# Editing a nanobody against the putative mRNA interferase YoeB

Target, putative mRNA interferase YoeB from Bacteroidota: MEVIYSEKAQKDREFWKKSGNKAIMNKISALIEDIQLHPYEGLGKPEQLKHQLSGRWSRRINKEHRIIYKVTEENTIEILDILSLKGHYE

Starting nanobody, numbered sequentially along the chain: EVQLVESGGGVVQPGGSLRLSCVASRIIRDDDYYAWYRQTPGNQRDWLATIYDDDDPDYADSVKGRFTVSRDNAKNTVYLQMNSLRPEDTALYYCRDSNDSYWGQGTLVTVSS

Co-folded model of the target and the binder:
Amino acid sequence: MEVIYSEKAQKDREFWKKSGNKAIMNKISALIEDIQLHPYEGLGKPEQLKHQLSGRWSRRINKEHRIIYKVTEENTIEILDILSLKGHYE
Amino acid sequence: EVQLVESGGGVVQPGGSLRLSCVASRIIRDDDYYAWYRQTPGNQRDWLATIYDDDDPDYADSVKGRFTVSRDNAKNTVYLQMNSLRPEDTALYYCRDSNDSYWGQGTLVTVSS
């Protein structure tokens, strides 16, 4: 599936890149690849978010941070947030 | 840098069981989670299961109820217990940790009568 990044996600990606944390950058890459192959199961505890979040999903980067994404009507993966904190999106 | 070594593969009959091991070269930390994958020739690697330090494991539908992941932090080892094996479980099996981007050589499981 094709992947697109929101404006927020582009900034988050740059934040992680500048942090110099190679382990987290590798994990983000692995999670995005896994989302492309099977957006609803796999690595990082796939979880559908509740309420009015329009079918948004999360994957765990670590204990503190999540990737937030959705599958669009065009079967595209939209990465919405790569800095989301645990407990701030439910 | 983490190195992961898979072992425990072999030849078994349908309905049989195997336990795979994945030994890590560093201490398993609370930020780490470990996943098992498998691959058949000409295909991409398929995710099977993930084990966390602070949550229940996840399983792919194809193995749920037959495979169980576990970890022994004292030995820096993750296990995959495979029960009720079927011919379609024949593959090269890999483990991967949450902070590492490389693949080892894997361990071969062959299920045939």
């Amino acid at each position: 599936m094709e992947v697109i990044y929101s404006e927020k996600a582009q900034k988050d990606r740059e934040f992680w890149k500048k942090s110099g944390n190679k382990a987290i950058m590798n994990k983000i890459s692995a999670l995005i690849e896994d989302i492309q192959l099977h957006p609803y199961e796999g690595l990082g505890k796939p979880e559908q978010l509740k309420h009015q979040l329009s079918g948004r999903w999360s994957r765990r980067i670590n204990k503190e941070h999540r990737i937030i994404y959705k599958v669009t009507e065009e079967n595209t993966i939209e990465i919405l947030d790569i800095l989301s904190l645990k407990g701030h999106y439910e | 840098e983490v190195q992961l070594v898979e072992s425990g593969g072999g030849v078994v009959q349908p309905g049989g069981s195997l336990r795979l091991s994945c030994v890590a070269s560093r201490i398993i930390r609370d930020d780490d989670y470990y996943a098992w994958y498998r691959q058949t020739p000409g295909n991409q690697r398929d995710w099977l299961a993930t084990i966390y330090d602070d949550d229940d494991p996840d399983y792919a539908d194809s193995v749920k109820g037959r495979f169980t992941v576990s970890r022994d932090n004292a030995k820096n080892t993750v296990y995959l217990q495979m029960n009720s094996l079927r011919p379609e479980d024949t593959a090269l099996y890999y483990c991967r940790d949450s902070n590492d981007s490389y693949w080892g050589q894997g361990t071969l499981v062959t299920v045939s009568s």

All structures and changes in binding described here were computed, and none was checked by experiment.

## 1. T50M + P57W

This variant was predicted to impair binding severely. Both CDR2 residues had only grazed the target, T50 at G42 and L43, and P57 at K45. No reliable pose emerged, perhaps because one or both larger side chains lacked room.

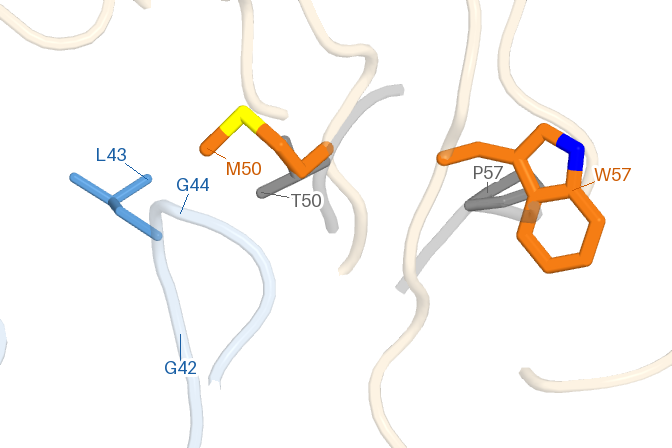
T50M + P57W near target G42, L43 and G44, with old side chains gray, new ones orange and target residues blue. Only one of the repeated predictions is pictured each time, with dashes for its possible hydrogen bonds; only those that persist from model to model count as bonds in the text.

## 2. Y33F + D56E

The pair came out behind in the prediction. In CDR1, F33 kept Y33's packing on target L43 and G44 and added K27, but lacked the hydroxyl to hydrogen-bond with the R60 backbone. In CDR2, E56 gained salt bridges to target K45 and R60, while binder D53 and D55 each lost one. Either edit could have been responsible.

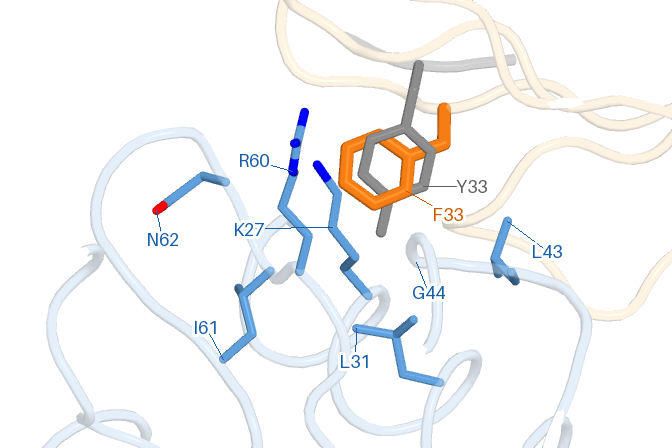
Y33F among target K27, L43, G44 and R60.

## 3. D53E + S98L

Predicted affinity was higher, and this variant became the current lead. In CDR2, E53 kept the salt bridge to target R60 but now packed against K63 instead of pairing with its charge. In CDR3, L98 left target K27 for L43, a natural hydrophobic partner. Binder D56 also gained salt bridges to K45 and R60. The edits' separate contributions were unresolved.

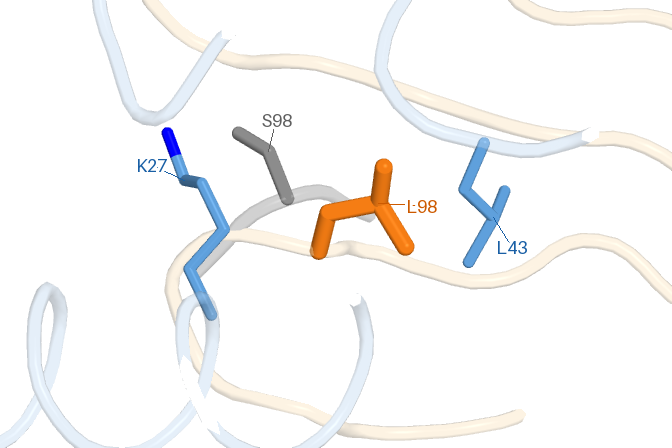
S98L beside target K27 and L43.

## 4. D56L + N99L

The modelled interaction got weaker. Uncharged L56 gave up the salt bridges to target K45 and R60, the likelier cost. In CDR3, L99 traded a hydrogen bond to target K27 for packing on A23 and a backbone hydrogen bond to N26.

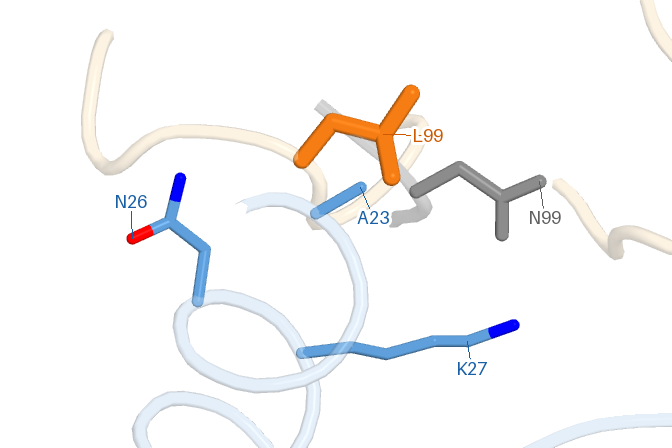
N99L beside target A23, N26 and K27.

## 5. T50D + D56E

This was a poorer predicted binder than the current lead. D50 packed on target L43 and hydrogen-bonded to the G44 backbone, but binder Y52 lost its hold on G44. E56 replaced its salt bridges with a backbone hydrogen bond to target K45. Both changes may have disturbed the fit around this loop.

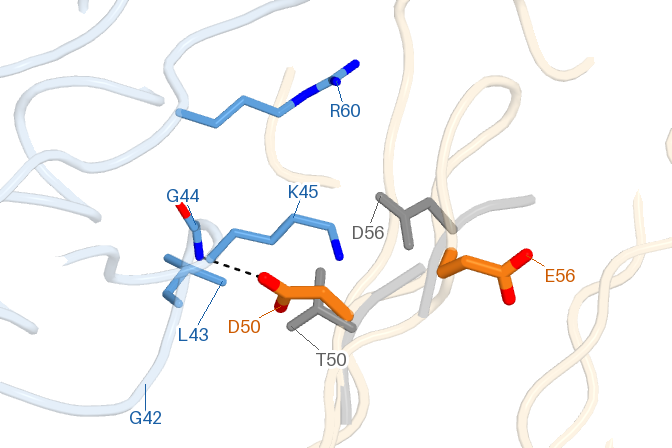
T50D + D56E near target L43, G44, K45 and R60.

## 6. D58E

Lengthening this CDR2 acid lowered predicted affinity. E58 still packed on target K45 and added a hydrogen bond to its backbone, but binder D56 lost its salt bridge to R60. The new bond apparently did not repay that loss.

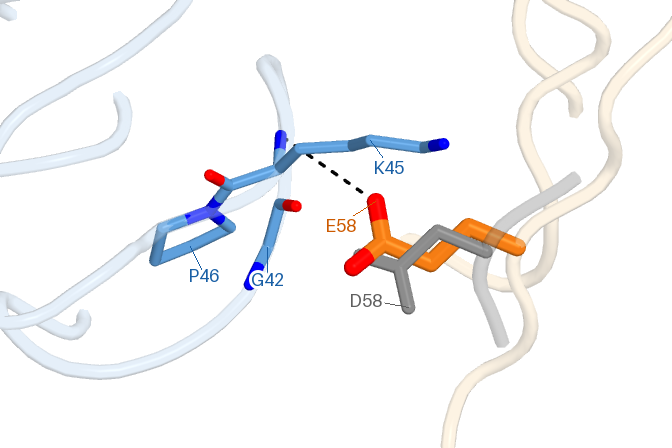
D58E beside target G42, K45 and P46.

## 7. Y52N

Y52N came out far behind in the prediction. In CDR2, Y52 had packed on target G44 and K45 and hydrogen-bonded to both backbones. Asparagine gave no dependable pose, suggesting that a small polar group could not replace a ring lying against exposed main chain.

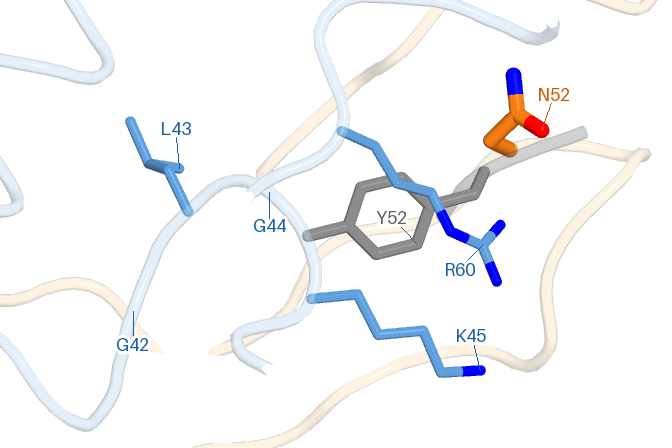
Y52N laid onto the earlier design's pose, near target G44, K45 and R60.

## 8. D56W + L98R

Predicted binding was much weaker, and the complex could not be modelled with confidence. W56 removed the acid serving target K45 and R60, while R98 put a charge where leucine had met target L43. Either could have been disruptive.

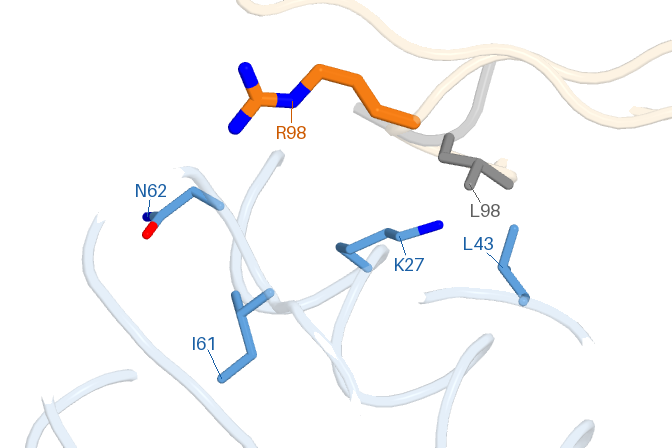
L98R near target K27, L43, I61 and N62.

## 9. D30P + D31T

These CDR1 edits left predicted affinity about the same, and the current lead was retained. P30 lost the salt bridge to target K63, and T31, like D31, only brushed K27. That bridge seemed dispensable.

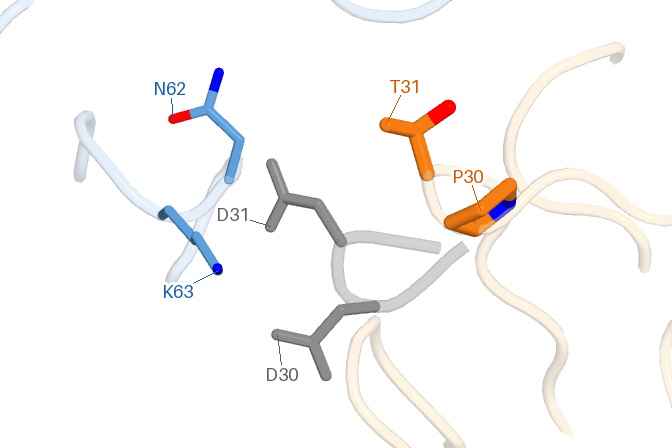
D30P + D31T near target N62 and K63.

## 10. Y33W + S101R

The modelled interaction got stronger, making this variant the current lead. Y33 had packed on target K27, R60 and N62. The larger W33 kept K27 and R60 and reached hydrophobic L31 and I61. In CDR3, R101 turned a glancing contact with target N26 into packing and added a salt bridge to E33. This comparison alone could not apportion the gain.

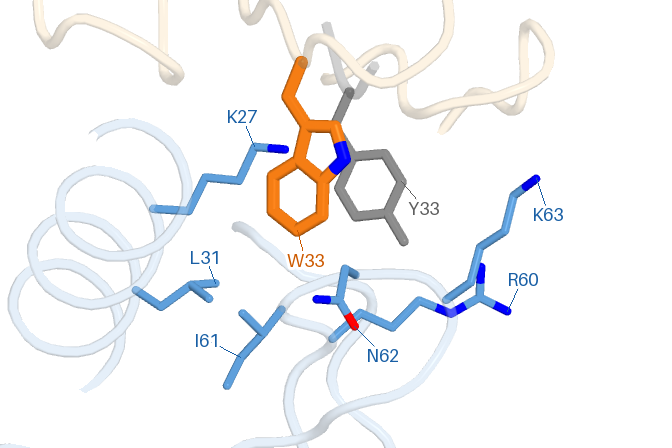
Y33W among target K27, L31, R60 and I61.

## 11. L98I + D100T

The prediction was essentially level, so neither CDR3 edit was carried forward. I98 preserved packing on target L43 and added K27, while T100, like D100, scarcely met N26. A similar hydrophobic side chain appeared acceptable at position 98.

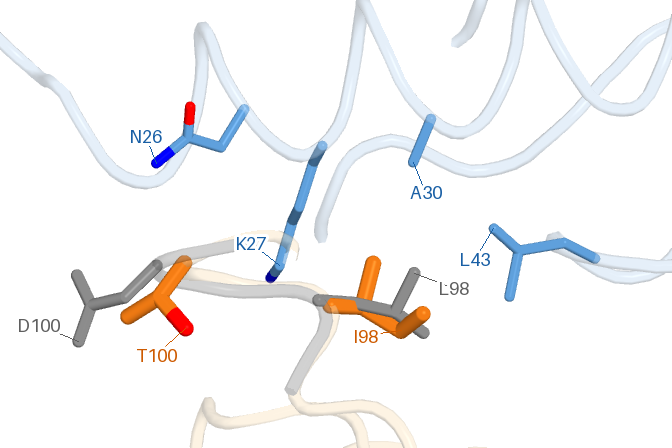
L98I + D100T near target N26, K27 and L43.

## 12. E53Y

This edit was predicted to impair binding greatly. Tyrosine packed on target K63 as glutamate had, but binder D56 lost its bridge to R60 and W33 lost contact with L31. Replacing an acid with a bulky ring near two basic residues may have unsettled the wider interface.

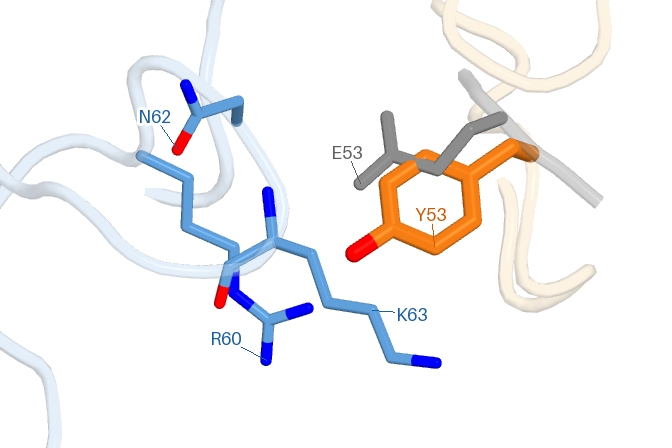
E53Y beside target R60, N62 and K63.

## 13. D56Q

Predicted affinity fell. The neutral amide lost both salt bridges, to target K45 and R60, and only skimmed K45. As a lone edit, it suggested that polarity was no substitute for aspartate's charge and fit.

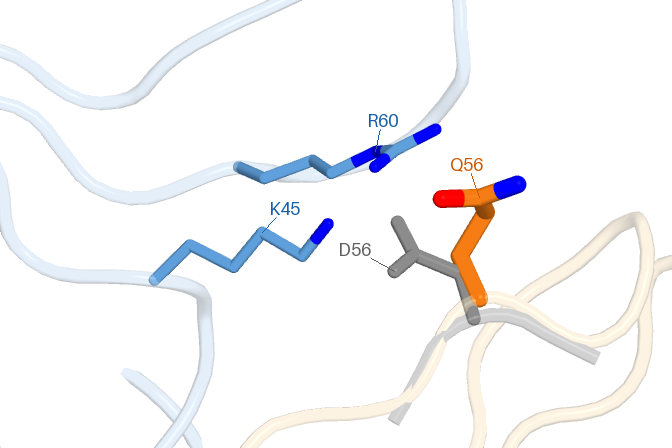
D56Q near target K45 and R60.

## 14. T50D + N99S

The variant was a much poorer predicted binder. D50 packed on target L43 as T50 did, and S99 kept the backbone hydrogen bond to N26. However, binder Y52 lost its bond to target G44, and W33 shifted from R60 and I61 toward L43 and G44. The G44 bond had also vanished in variant 5, casting suspicion on D50.

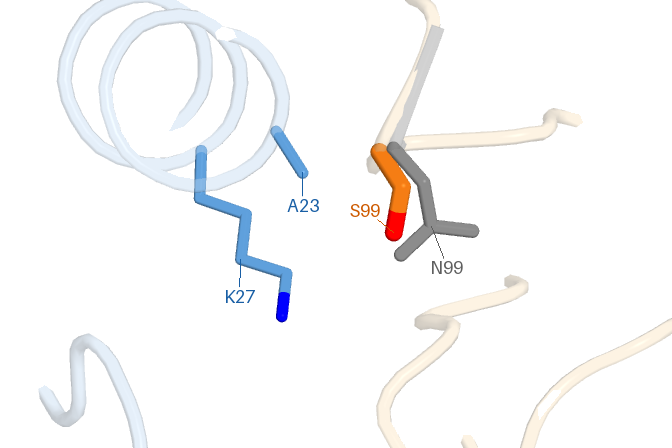
N99S near target A23 and K27.

## 15. A35K

This CDR1 edit weakened the modelled interaction sharply. Like alanine, lysine hardly reached target L43, yet binder W47 lost its packing on G42 and Y52 its hydrogen bond to the K45 backbone. The long, charged side chain may have displaced its neighbors.

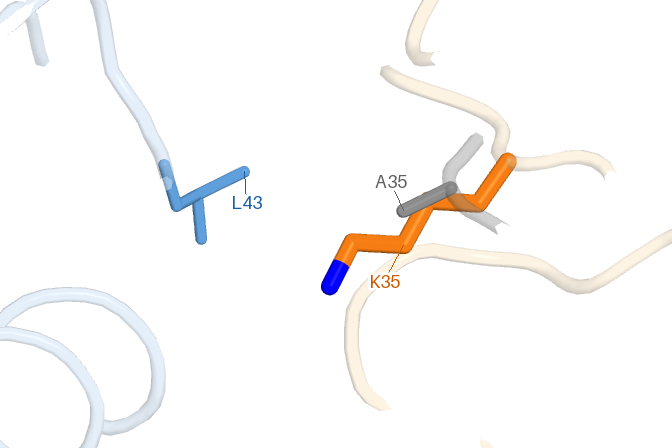
A35K beside target L43.

## 16. Y52T + D100T

Together, these edits came out behind in the prediction. T52 made no lasting contact, forfeiting tyrosine's packing and hydrogen bonds at target G44 and K45. T100 remained marginal at N26 and had been tolerated in variant 11, so the missing ring was the probable cause.

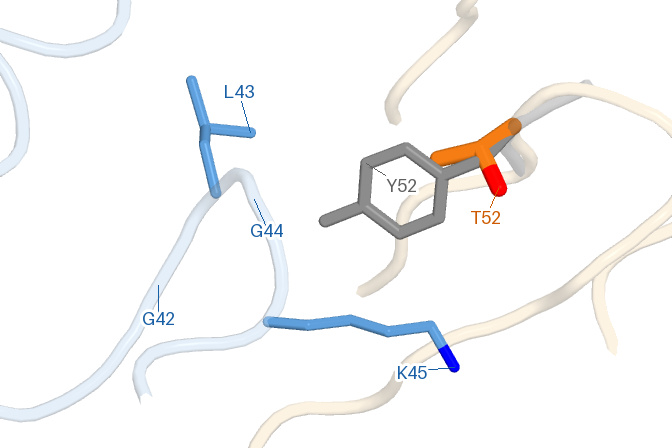
Y52T near target L43, G44 and K45.

## 17. L98D + R101H

Predicted affinity was far lower. D98 abandoned target L43 for a salt bridge to K27, and H101 lost the bridge to E33 and most contact with N26. The pose shifted, and binder W33 left target L31. The new ion pair apparently could not offset these losses.

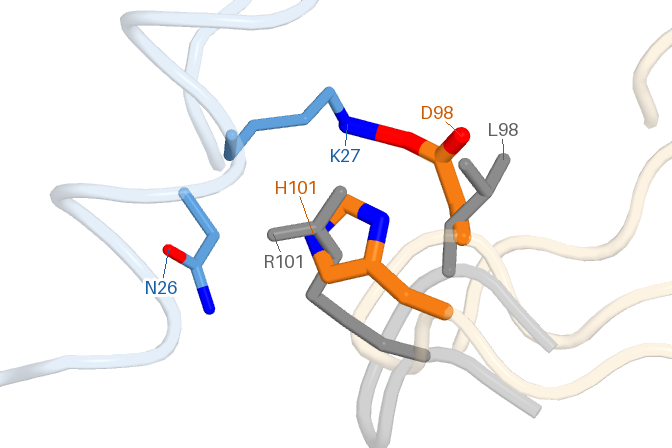
L98D + R101H near target N26 and K27, with the old binder laid onto the new pose.

## 18. D31N + D56E

These conservative edits were predicted to impair binding. N31 lost the backbone hydrogen bond that D31 made to target K27 in the current lead. E56 kept the bridges to K45 and R60, so its contacts revealed no defect, although every variant containing it had fallen behind.

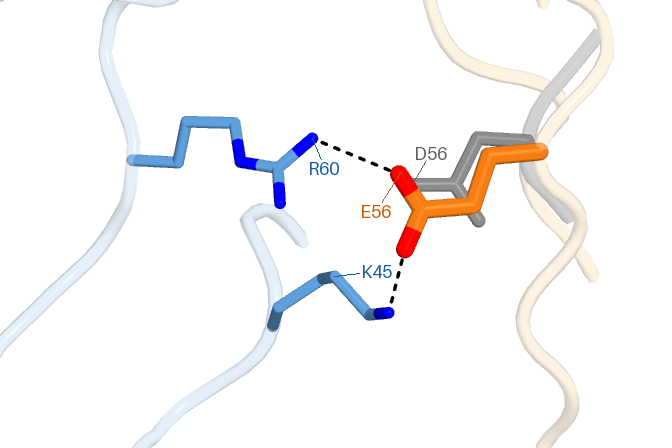
D56E beside target K45 and R60.

## 19. R101S

Restoring serine was predicted to improve binding, and this variant became the current lead. S101 packed on target N26 without arginine's salt bridge to E33, so the contacts did not explain the gain. Because the variant differed from variant 3 only by Y33W, the earlier advance could now be credited to tryptophan.

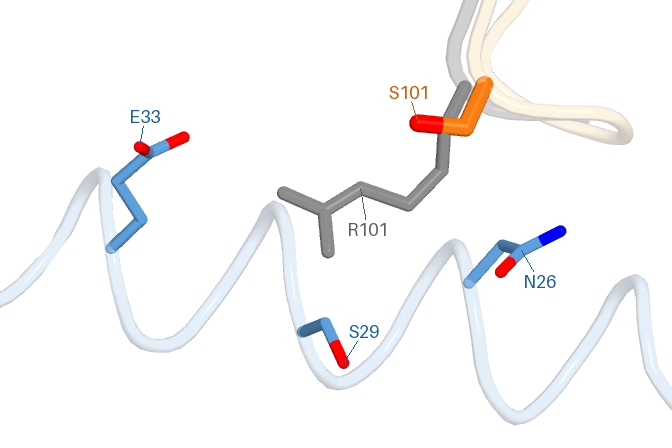
R101S near target N26, S29 and E33.

## The final design

Variant 19 was the best overall. It carried Y33W + D53E + S98L, had a confidently modelled interface and was a far better predicted binder than the starting nanobody.

Final sequence: EVQLVESGGGVVQPGGSLRLSCVASRIIRDDDWYAWYRQTPGNQRDWLATIYEDDDPDYADSVKGRFTVSRDNAKNTVYLQMNSLRPEDTALYYCRDLNDSYWGQGTLVTVSS

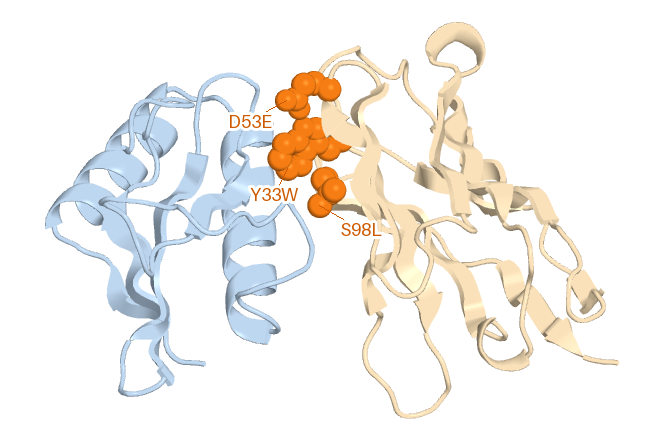
The final complex, with the target pale blue, the binder pale orange and side chains that differ from the start as orange spheres.

## What the predictions favored for this target

The predictions favored large aromatic side chains at two binder positions: W33 against target K27, L31, R60 and I61, and Y52 along the G44 and K45 backbone. Target L43 was best served by hydrophobic leucine or isoleucine at binder position 98, with T50 and a small A35 nearby.

The basic target residues K45, R60 and K63 called for CDR2 acids: E53, D54, D56 and D58 in the final design. Length seemed to matter as well as charge, with aspartate preferred at 58 and probably at 56. In CDR3, serine at 101 was enough beside target N26, while binder R96 paired with E33.

The edits to avoid were those that shrank Y52, removed the charge at 53 or 56, or placed a charge near target L43, although several were tested only in pairs. An added salt bridge or hydrogen bond did not by itself raise predicted affinity, and variants often fell behind when neighboring contacts were disturbed.